The target is a bacterial protein containing a FeoA-like domain, a small fold associated with ferrous iron transport.

Target sequence: MVPLEFLRAGEWAEVEQVVGDGDWVHRMAELGLRTGCKLQMLRPGSPCMLAVGATKLCLRCDDCGQVLVRPVSDRVRM

Starting nanobody (VHH) sequence: QVQLQESGGGLVQAGGSLRLSCAASERLSDIYFIGWYRQAPGKEREFVATIRRNGRLYYADSVKGRFTISRDNAKNTVYLQMNSLKPEDTAVYYCAAFLERSGRWRPYWGQGTQVTVSS

The two are predicted to dock like this:
């Protein structure tokens, strides 16, 4: 697994772990960023833009934690 | 060009200690976060530890209490002190950083250093 920020544009991934301060972890979970969530990196960087279900999220790199993901190849759907 | 150079890997007996170093070509204060990842043969790369720009530290549960990440800004170097090593810790250890260069935020990976823990 790798930091969310390491995904390239168009890459799919599954959230493996959200590590950080409790309030920040809860905020990520409210946005749908929790273990098992599937997402796509739309625009990498800080801020980045993600597709999470039917929602697009704009996230800044945050010093209060780290979202860790498992990249999934486009050729291998999960 | 951003470069990360790992060193300090080797062969150690179970229960032993190693200290890994990651020398960065950029100032550590310019790096948004930097950390350690590892990949055992036949397994996916996994998170070990990270230092955030604000100095906050986060660890994988499997290494909490045994591994310590630290940094020396004067030497542009991040360390991973690994104590109470187990055979399960055998892997290639990678340093990786996220930083902005030329107006773009990008990840950078080191080449890796082998750690082998014999039983």
């Amino acid at each position: 697994m790798v930091p969310l920020e390491f995904l390239r544009a168009g890459e799919w991934a599954e959230v493996e772990q959200v590590v950080g301060d409790g309030d920040w972890v809860h905020r990520m979970a409210e946005l749908g960023l929790r273990t098992g969530c599937k997402l796509q990196m739309l625009r990498p960087g800080s801020p980045c833009m993600l597709a999470v279900g039917a929602t697009k999220l704009c996230l800044r790199c945050d010093d209060c934690g780290q979202v860790l993901v498992r990249p999934v190849s486009d050729r291998v759907r999960m | 060009q951003v470069q990360l150079q790992e060193s300090g890997g080797g062969l150690v007996q179970a229960g032993g200690s190693l200290r890994l170093s990651c020398a960065a070509s950029e100032r550590l204060s310019d790096i948004y976060f930097i950390g350690w990842y590892r990949q055992a043969p036949g397994k996916e790369r996994e998170f070990v530890a990270t230092i955030r720009r604000n100095g906050r530290l986060y660890y994988a549960d499997s290494v909490k209490g045994r591994f310590t990440i630290s940094r020396d800004n004067a030497k542009n170097t991040v360390y991973l002190q690994m104590n109470s090593l187990k055979p399960e810790d055998t892997a290639v250890y990678y340093c990786a950083a996220f930083l902005e260069r030329s107006g773009r935020w990008r990840p950078y990976w080191g080449q890796g250093t082998q750690v082998t823990v014999s039983s």

The site comprises the target's N-terminal residues, including helical Glu5 and Phe6, its Pro44–Ser46 and Cys61–Cys64 loops, and strand residues such as Val19, Gly65 and Gln66. Numbering is sequential along each chain and follows no antibody scheme. All structures and binding outcomes described here are computed rather than measured. Each mutant is compared with the working design, the best sequence up to that point.

## Ala97Val

The binder's Ala97, in CDR3, only grazes target Phe6. Modelling Ala97Val suggests much poorer binding, and the starting design is retained. No reliable pose emerges, so contacts cannot explain the result, although a branched side chain may be hard to accommodate here.

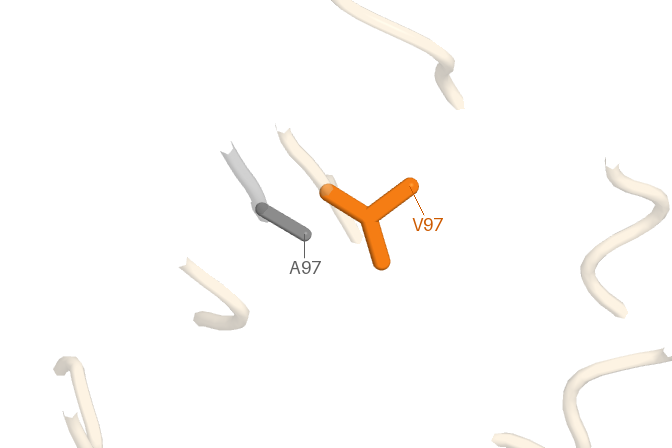
Ala97Val, with the old side chain in gray and the new in orange; target residues, blue in other close-ups, are too distant to be drawn. In every panel, a dashed line is a polar contact in that particular model; the text follows the consensus of the predictions, so the two can differ.

## Asn54Phe

In the binder's CDR2, Asn54 rests against target Asp63. The predicted effect of Asn54Phe on binding is positive, and this mutant becomes the working design. Phe54 keeps the packing and adds a hydrogen bond from its backbone to Asp63. Since the ring cannot supply that bond, it may help by settling the loop into a suitable conformation.

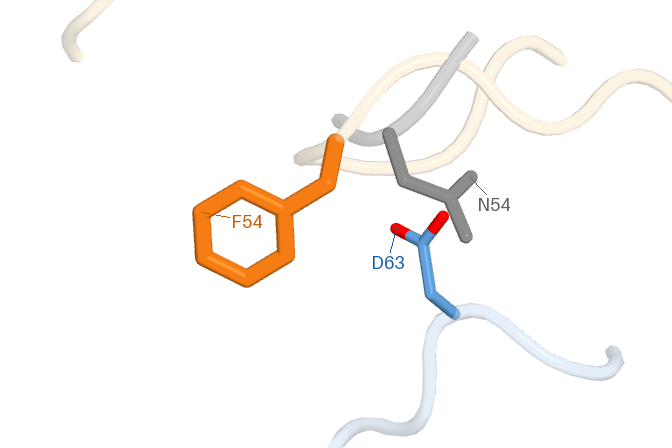
Asn54Phe beside target Asp63.

## Phe33Ala/Arg52Lys

The binder's Phe33, in CDR1, contacts target Pro3, Glu5, Phe6, Cys61 and Gln66. Arg52, in CDR2, hydrogen-bonds to target Gln66 and the backbone of Asp62 and Gly65. Phe33Ala/Arg52Lys greatly weakens predicted affinity and is set aside. Lys52 keeps the backbone bonds and forms a salt bridge with target Glu5 but loses Gln66, while Ala33 makes no persistent contact. Either loss could be responsible.

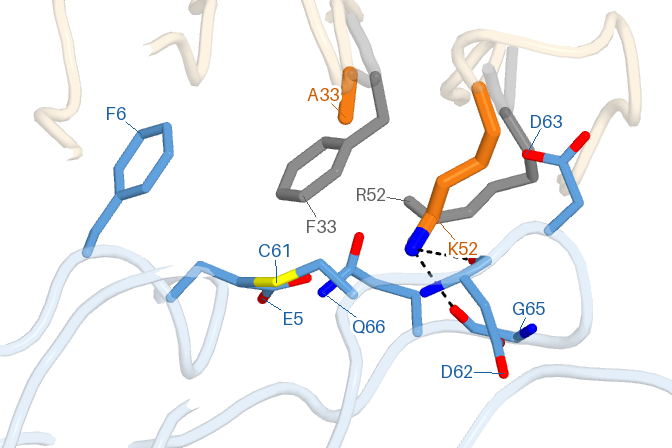
Phe33Ala/Arg52Lys with target Glu5, Phe6, Cys61, Asp62, Asp63, Gly65 and Gln66.

## Phe33Ile/Arg56Lys

This mutant again alters the binder's Phe33, together with Arg56 in CDR2, which contacts target Asp63 and forms a salt bridge with Asp21. The computed verdict on Phe33Ile/Arg56Lys is improved binding, and both mutations are carried forward. Ile33 still covers target Pro3, Glu5 and Phe6, and Lys56 holds Asp63 without the salt bridge. An aliphatic side chain thus seems sufficient at position 33, though neither mutation can be credited alone.

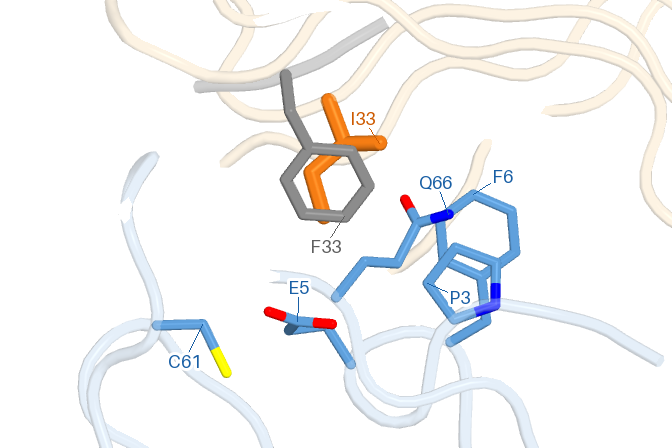
Phe33Ile with target Pro3, Glu5, Phe6, Cys61 and Gln66.

## Phe98Tyr

Phe98, in CDR3, lies against target Glu5, Phe6 and Gly45. In the Phe98Tyr mutant, modelled recognition of the target is better, and the mutation joins the working design. Tyr98 contacts target Glu5, Phe6 and Cys61 and hydrogen-bonds to the Gly45 backbone. The hydroxyl probably adds a polar anchor while the ring preserves the packing.

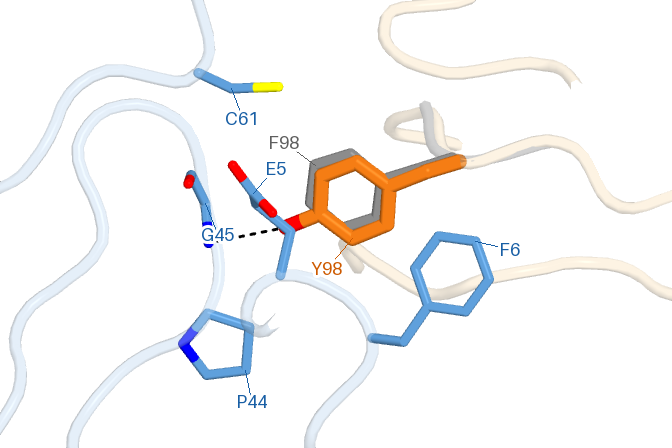
Phe98Tyr with target Glu5, Phe6, Pro44, Gly45 and Cys61.

## Ala96Pro

Ala96, at the base of CDR3, touches target Phe6. Modelling Ala96Pro suggests much poorer binding, so alanine stays. The mutant cannot be placed on the target with confidence. Proline restricts the backbone and removes an amide hydrogen, which may distort the start of the loop.

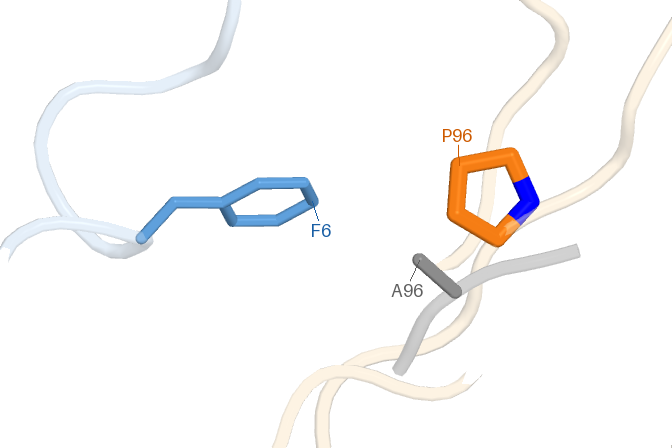
Ala96Pro beside target Phe6.

## Tyr32Ser

The binder's Tyr32, in CDR1, spans target Ser46 and Cys61. The predicted effect of Tyr32Ser is negative, and tyrosine is kept. Ser32 only brushes Cys61, and is presumably too short to bridge the two target loops.

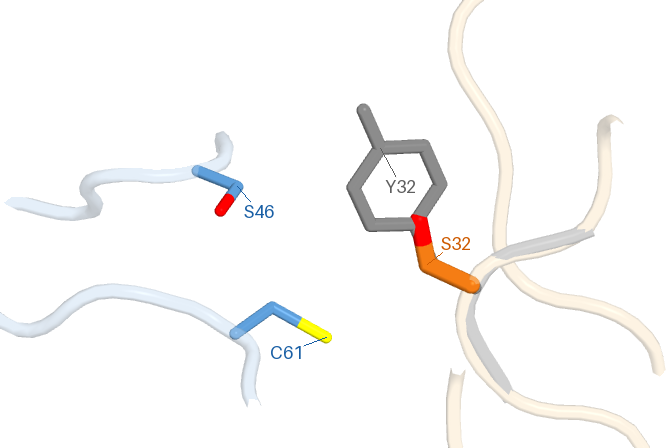
Tyr32Ser with target Ser46 and Cys61.

## Phe54Ser

The binder's Phe54 engages target Asp63 through packing and a backbone hydrogen bond. Phe54Ser lowers the expected affinity and is not adopted. Ser54 still touches Asp63 but bonds instead to the backbone of target Asp62, while the binder's Arg52 loses its contacts with both. Like the earlier comparison with asparagine, this suggests that phenylalanine supports the CDR2 arrangement better than a small polar residue.

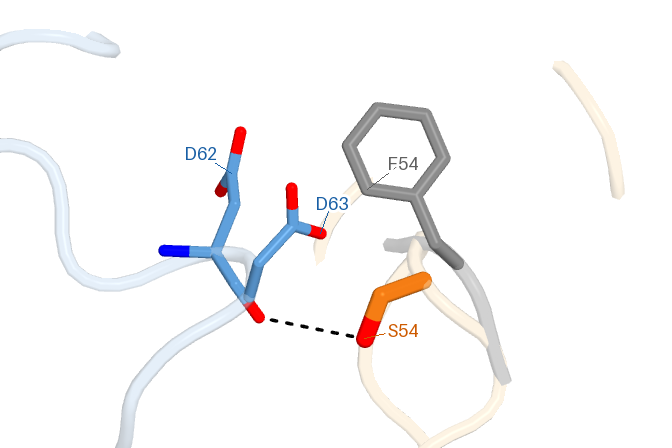
Phe54Ser with target Asp62 and Asp63.

## Tyr58Gln/Tyr98His

Tyr58, in CDR2, lies against target Val19, Gly65 and Gln66 and hydrogen-bonds to the backbone of Asp63 and Gly65. The binder's Tyr98 links the target helix to Gly45 and Cys61. The computed verdict on Tyr58Gln/Tyr98His is sharply reduced binding, and both tyrosines remain. No dependable pose is obtained. Shrinking two well-packed side chains is a plausible cause, but their contributions cannot be separated.

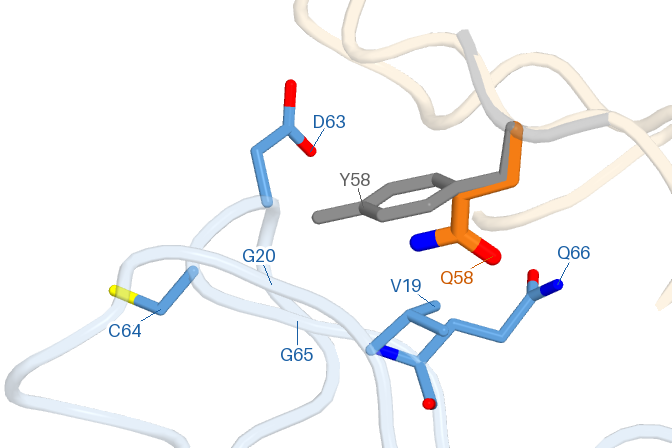
Tyr58Gln, overlaid on the earlier design's pose, with target Val19, Gly20 and Asp63 to Gln66.

## Lys56Arg/Tyr98Trp

The binder's Lys56 contacts target Asp63, and its Tyr98 bonds to the backbone of target Gly45. In the Lys56Arg/Tyr98Trp mutant, predicted recognition is about the same, and the working design is unchanged. Arg56 regains the salt bridge with target Asp21, while Trp98 covers much the same patch as tyrosine and bonds to the backbone of target Glu5. Both mutations may be tolerated, or their effects may cancel.

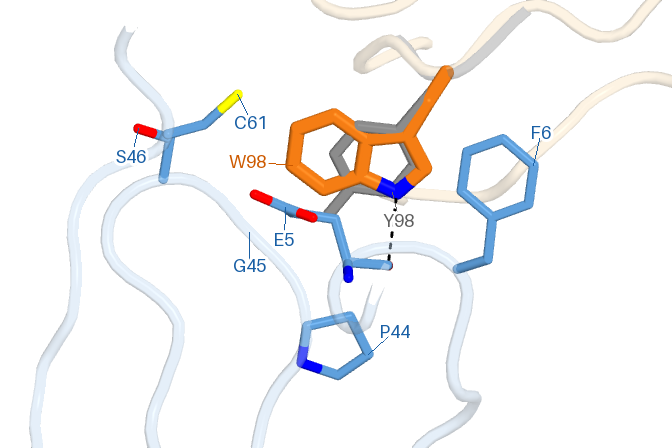
Tyr98Trp with target Glu5, Phe6, Pro44 to Ser46, and Cys61.

## Tyr98Ile

Besides bonding to target Gly45, the binder's Tyr98 touches Glu5, Phe6 and Cys61. Modelling Tyr98Ile suggests poorer binding, and the mutation is dropped. Ile98 retains only Glu5 and Phe6, and the binder's Tyr32 loses its packing, although its Trp105 gains contacts. Reaching from the target helix to the adjacent loops appears to take a longer, aromatic side chain.

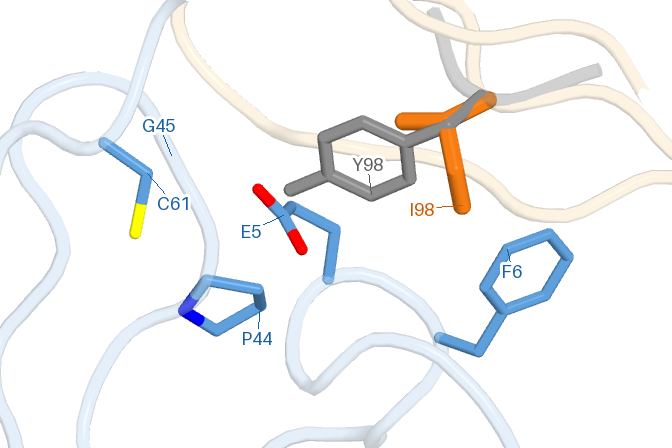
Tyr98Ile with target Glu5, Phe6, Pro44, Gly45 and Cys61.

## Tyr58Asn

The binder's Tyr58 combines packing against target Val19, Gly65 and Gln66 with hydrogen bonds to the target backbone. The predicted effect of Tyr58Asn is strongly negative, so tyrosine is retained. Asn58 touches only Gln66, and the binder's Arg52 and Arg53 lose bonds to target Gly65 and Asp63, respectively. Asparagine probably lacks both the reach and the nonpolar surface needed here.

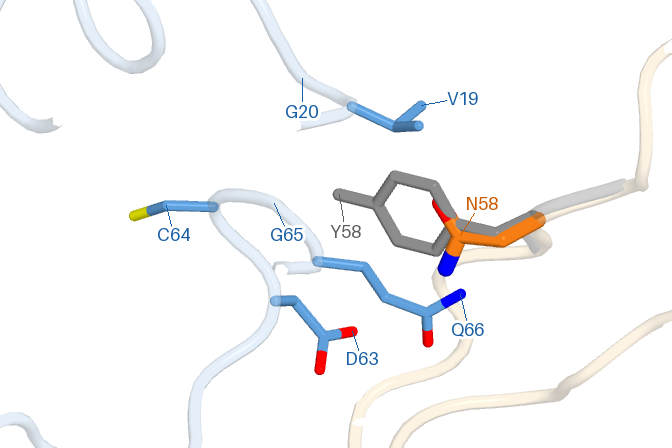
Tyr58Asn with target Val19, Gly20 and Asp63 to Gln66.

## Phe54Tyr/Trp105Val

The binder's Phe54 meets target Asp63, while Trp105, in CDR3, covers target Pro44, Gly45 and Ser46. Phe54Tyr/Trp105Val severely weakens computed affinity and is discarded. The pose shifts, leaving Tyr54 without a stable contact and Val105 against target Phe6. Losing the broad indole may release the target loop, but the added hydroxyl at position 54 could also contribute.

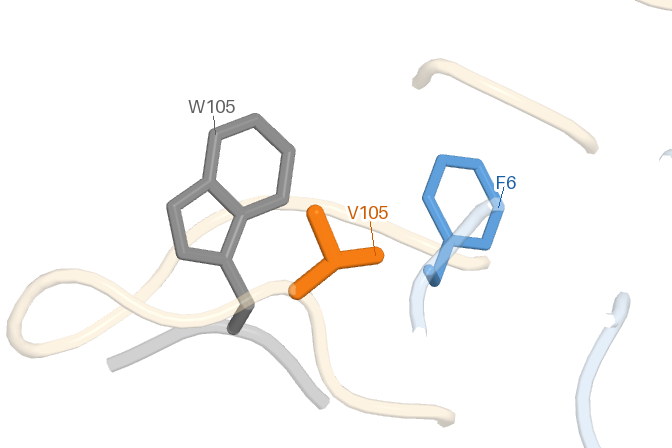
Trp105Val beside target Phe6, with the old binder overlaid on the new pose.

## Lys56Ile

The binder's Lys56 rests on target Asp63 and bonds to it through its own backbone. The modelled verdict on Lys56Ile is reduced binding, and lysine stays. Ile56 makes no lasting contact, and the binder's Gly55 also loses its bond to Asp63. Removing a flexible, positive side chain beside this acidic loop may loosen CDR2.

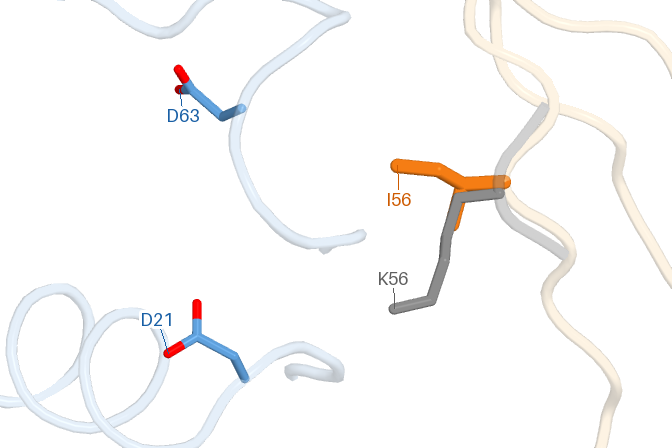
Lys56Ile with target Asp21 and Asp63.

## Arg52Phe

In the working design, Arg52 forms a salt bridge with target Glu5 and hydrogen-bonds to Gln66 and the backbone of Asp62 and Gly65. In the Arg52Phe mutant, predicted recognition is far poorer, and arginine is kept. Phe52 lies against target Asp62, Asp63 and Gln66 without any polar bond, and binder residues 53 and 54 lose their backbone bonds to Asp63. Packing alone apparently cannot replace the guanidinium network.

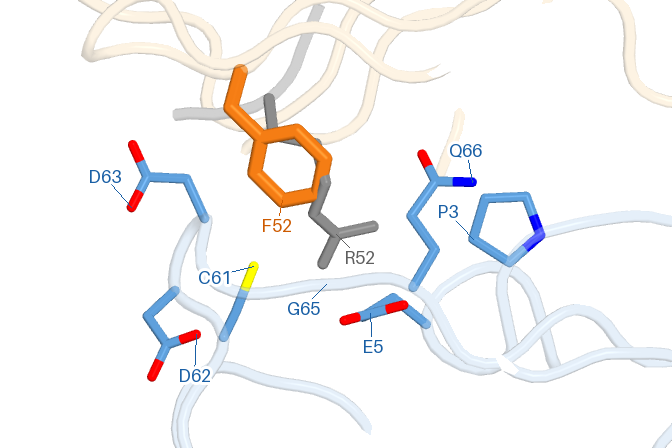
Arg52Phe with target Pro3, Glu5, Cys61 to Asp63, Gly65 and Gln66.

## Lys56Tyr

Here an aromatic residue replaces the binder's Lys56, which contacts target Asp63. Modelling Lys56Tyr suggests poorer binding, and the working design stands. Tyr56 finds no consistent partner, and the binder's Arg52 loses its bond to target Gly65, as it does with Ile56. Both results are compatible with a preference for a flexible, basic residue.

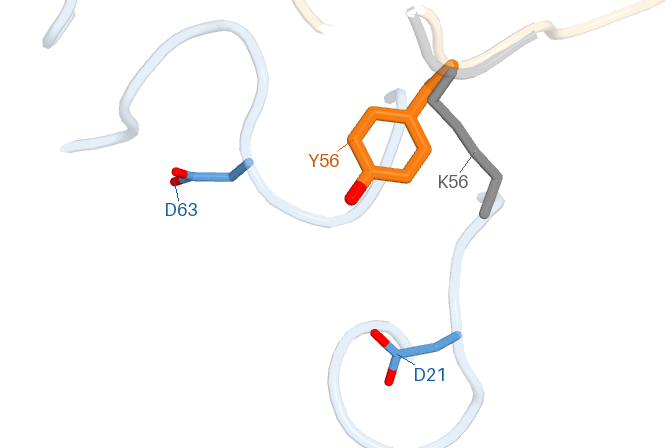
Lys56Tyr with target Asp21 and Asp63.

## Requirements of the site

The best design of the series carries Phe33Ile/Asn54Phe/Arg56Lys/Phe98Tyr. It is predicted to bind far better than the start, with a confidently modelled interface.

Final sequence: QVQLQESGGGLVQAGGSLRLSCAASERLSDIYIIGWYRQAPGKEREFVATIRRFGKLYYADSVKGRFTISRDNAKNTVYLQMNSLKPEDTAVYYCAAYLERSGRWRPYWGQGTQVTVSS

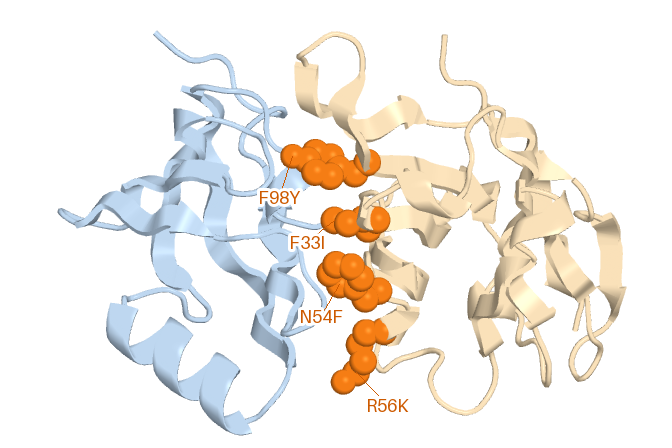
The final complex, with the target in pale blue, the binder in pale orange and side chains that differ from the start as orange spheres.

The predictions favor a binder that covers the target's Pro3 and Phe6 with nonpolar surface, supplied here by Ile33, Ala96, Pro107 and the framework residues Tyr37 and Trp109. Beside this patch, they favor aromatic side chains that reach the target loops: tyrosine at binder positions 32 and 98, and probably tryptophan at 105, although its role is not isolated.

Around target Asp63, the preferred binder presents the backbone of residues 53 to 56 for hydrogen bonding. It supports that loop with arginine at 52, phenylalanine at 54, lysine or possibly arginine at 56, and tyrosine at 58.

The predictions argue against small polar residues at binder positions 32, 54 and 58, isoleucine at 98, bulky uncharged residues at 52 and 56, and proline at 96 or valine at 97 in place of alanine.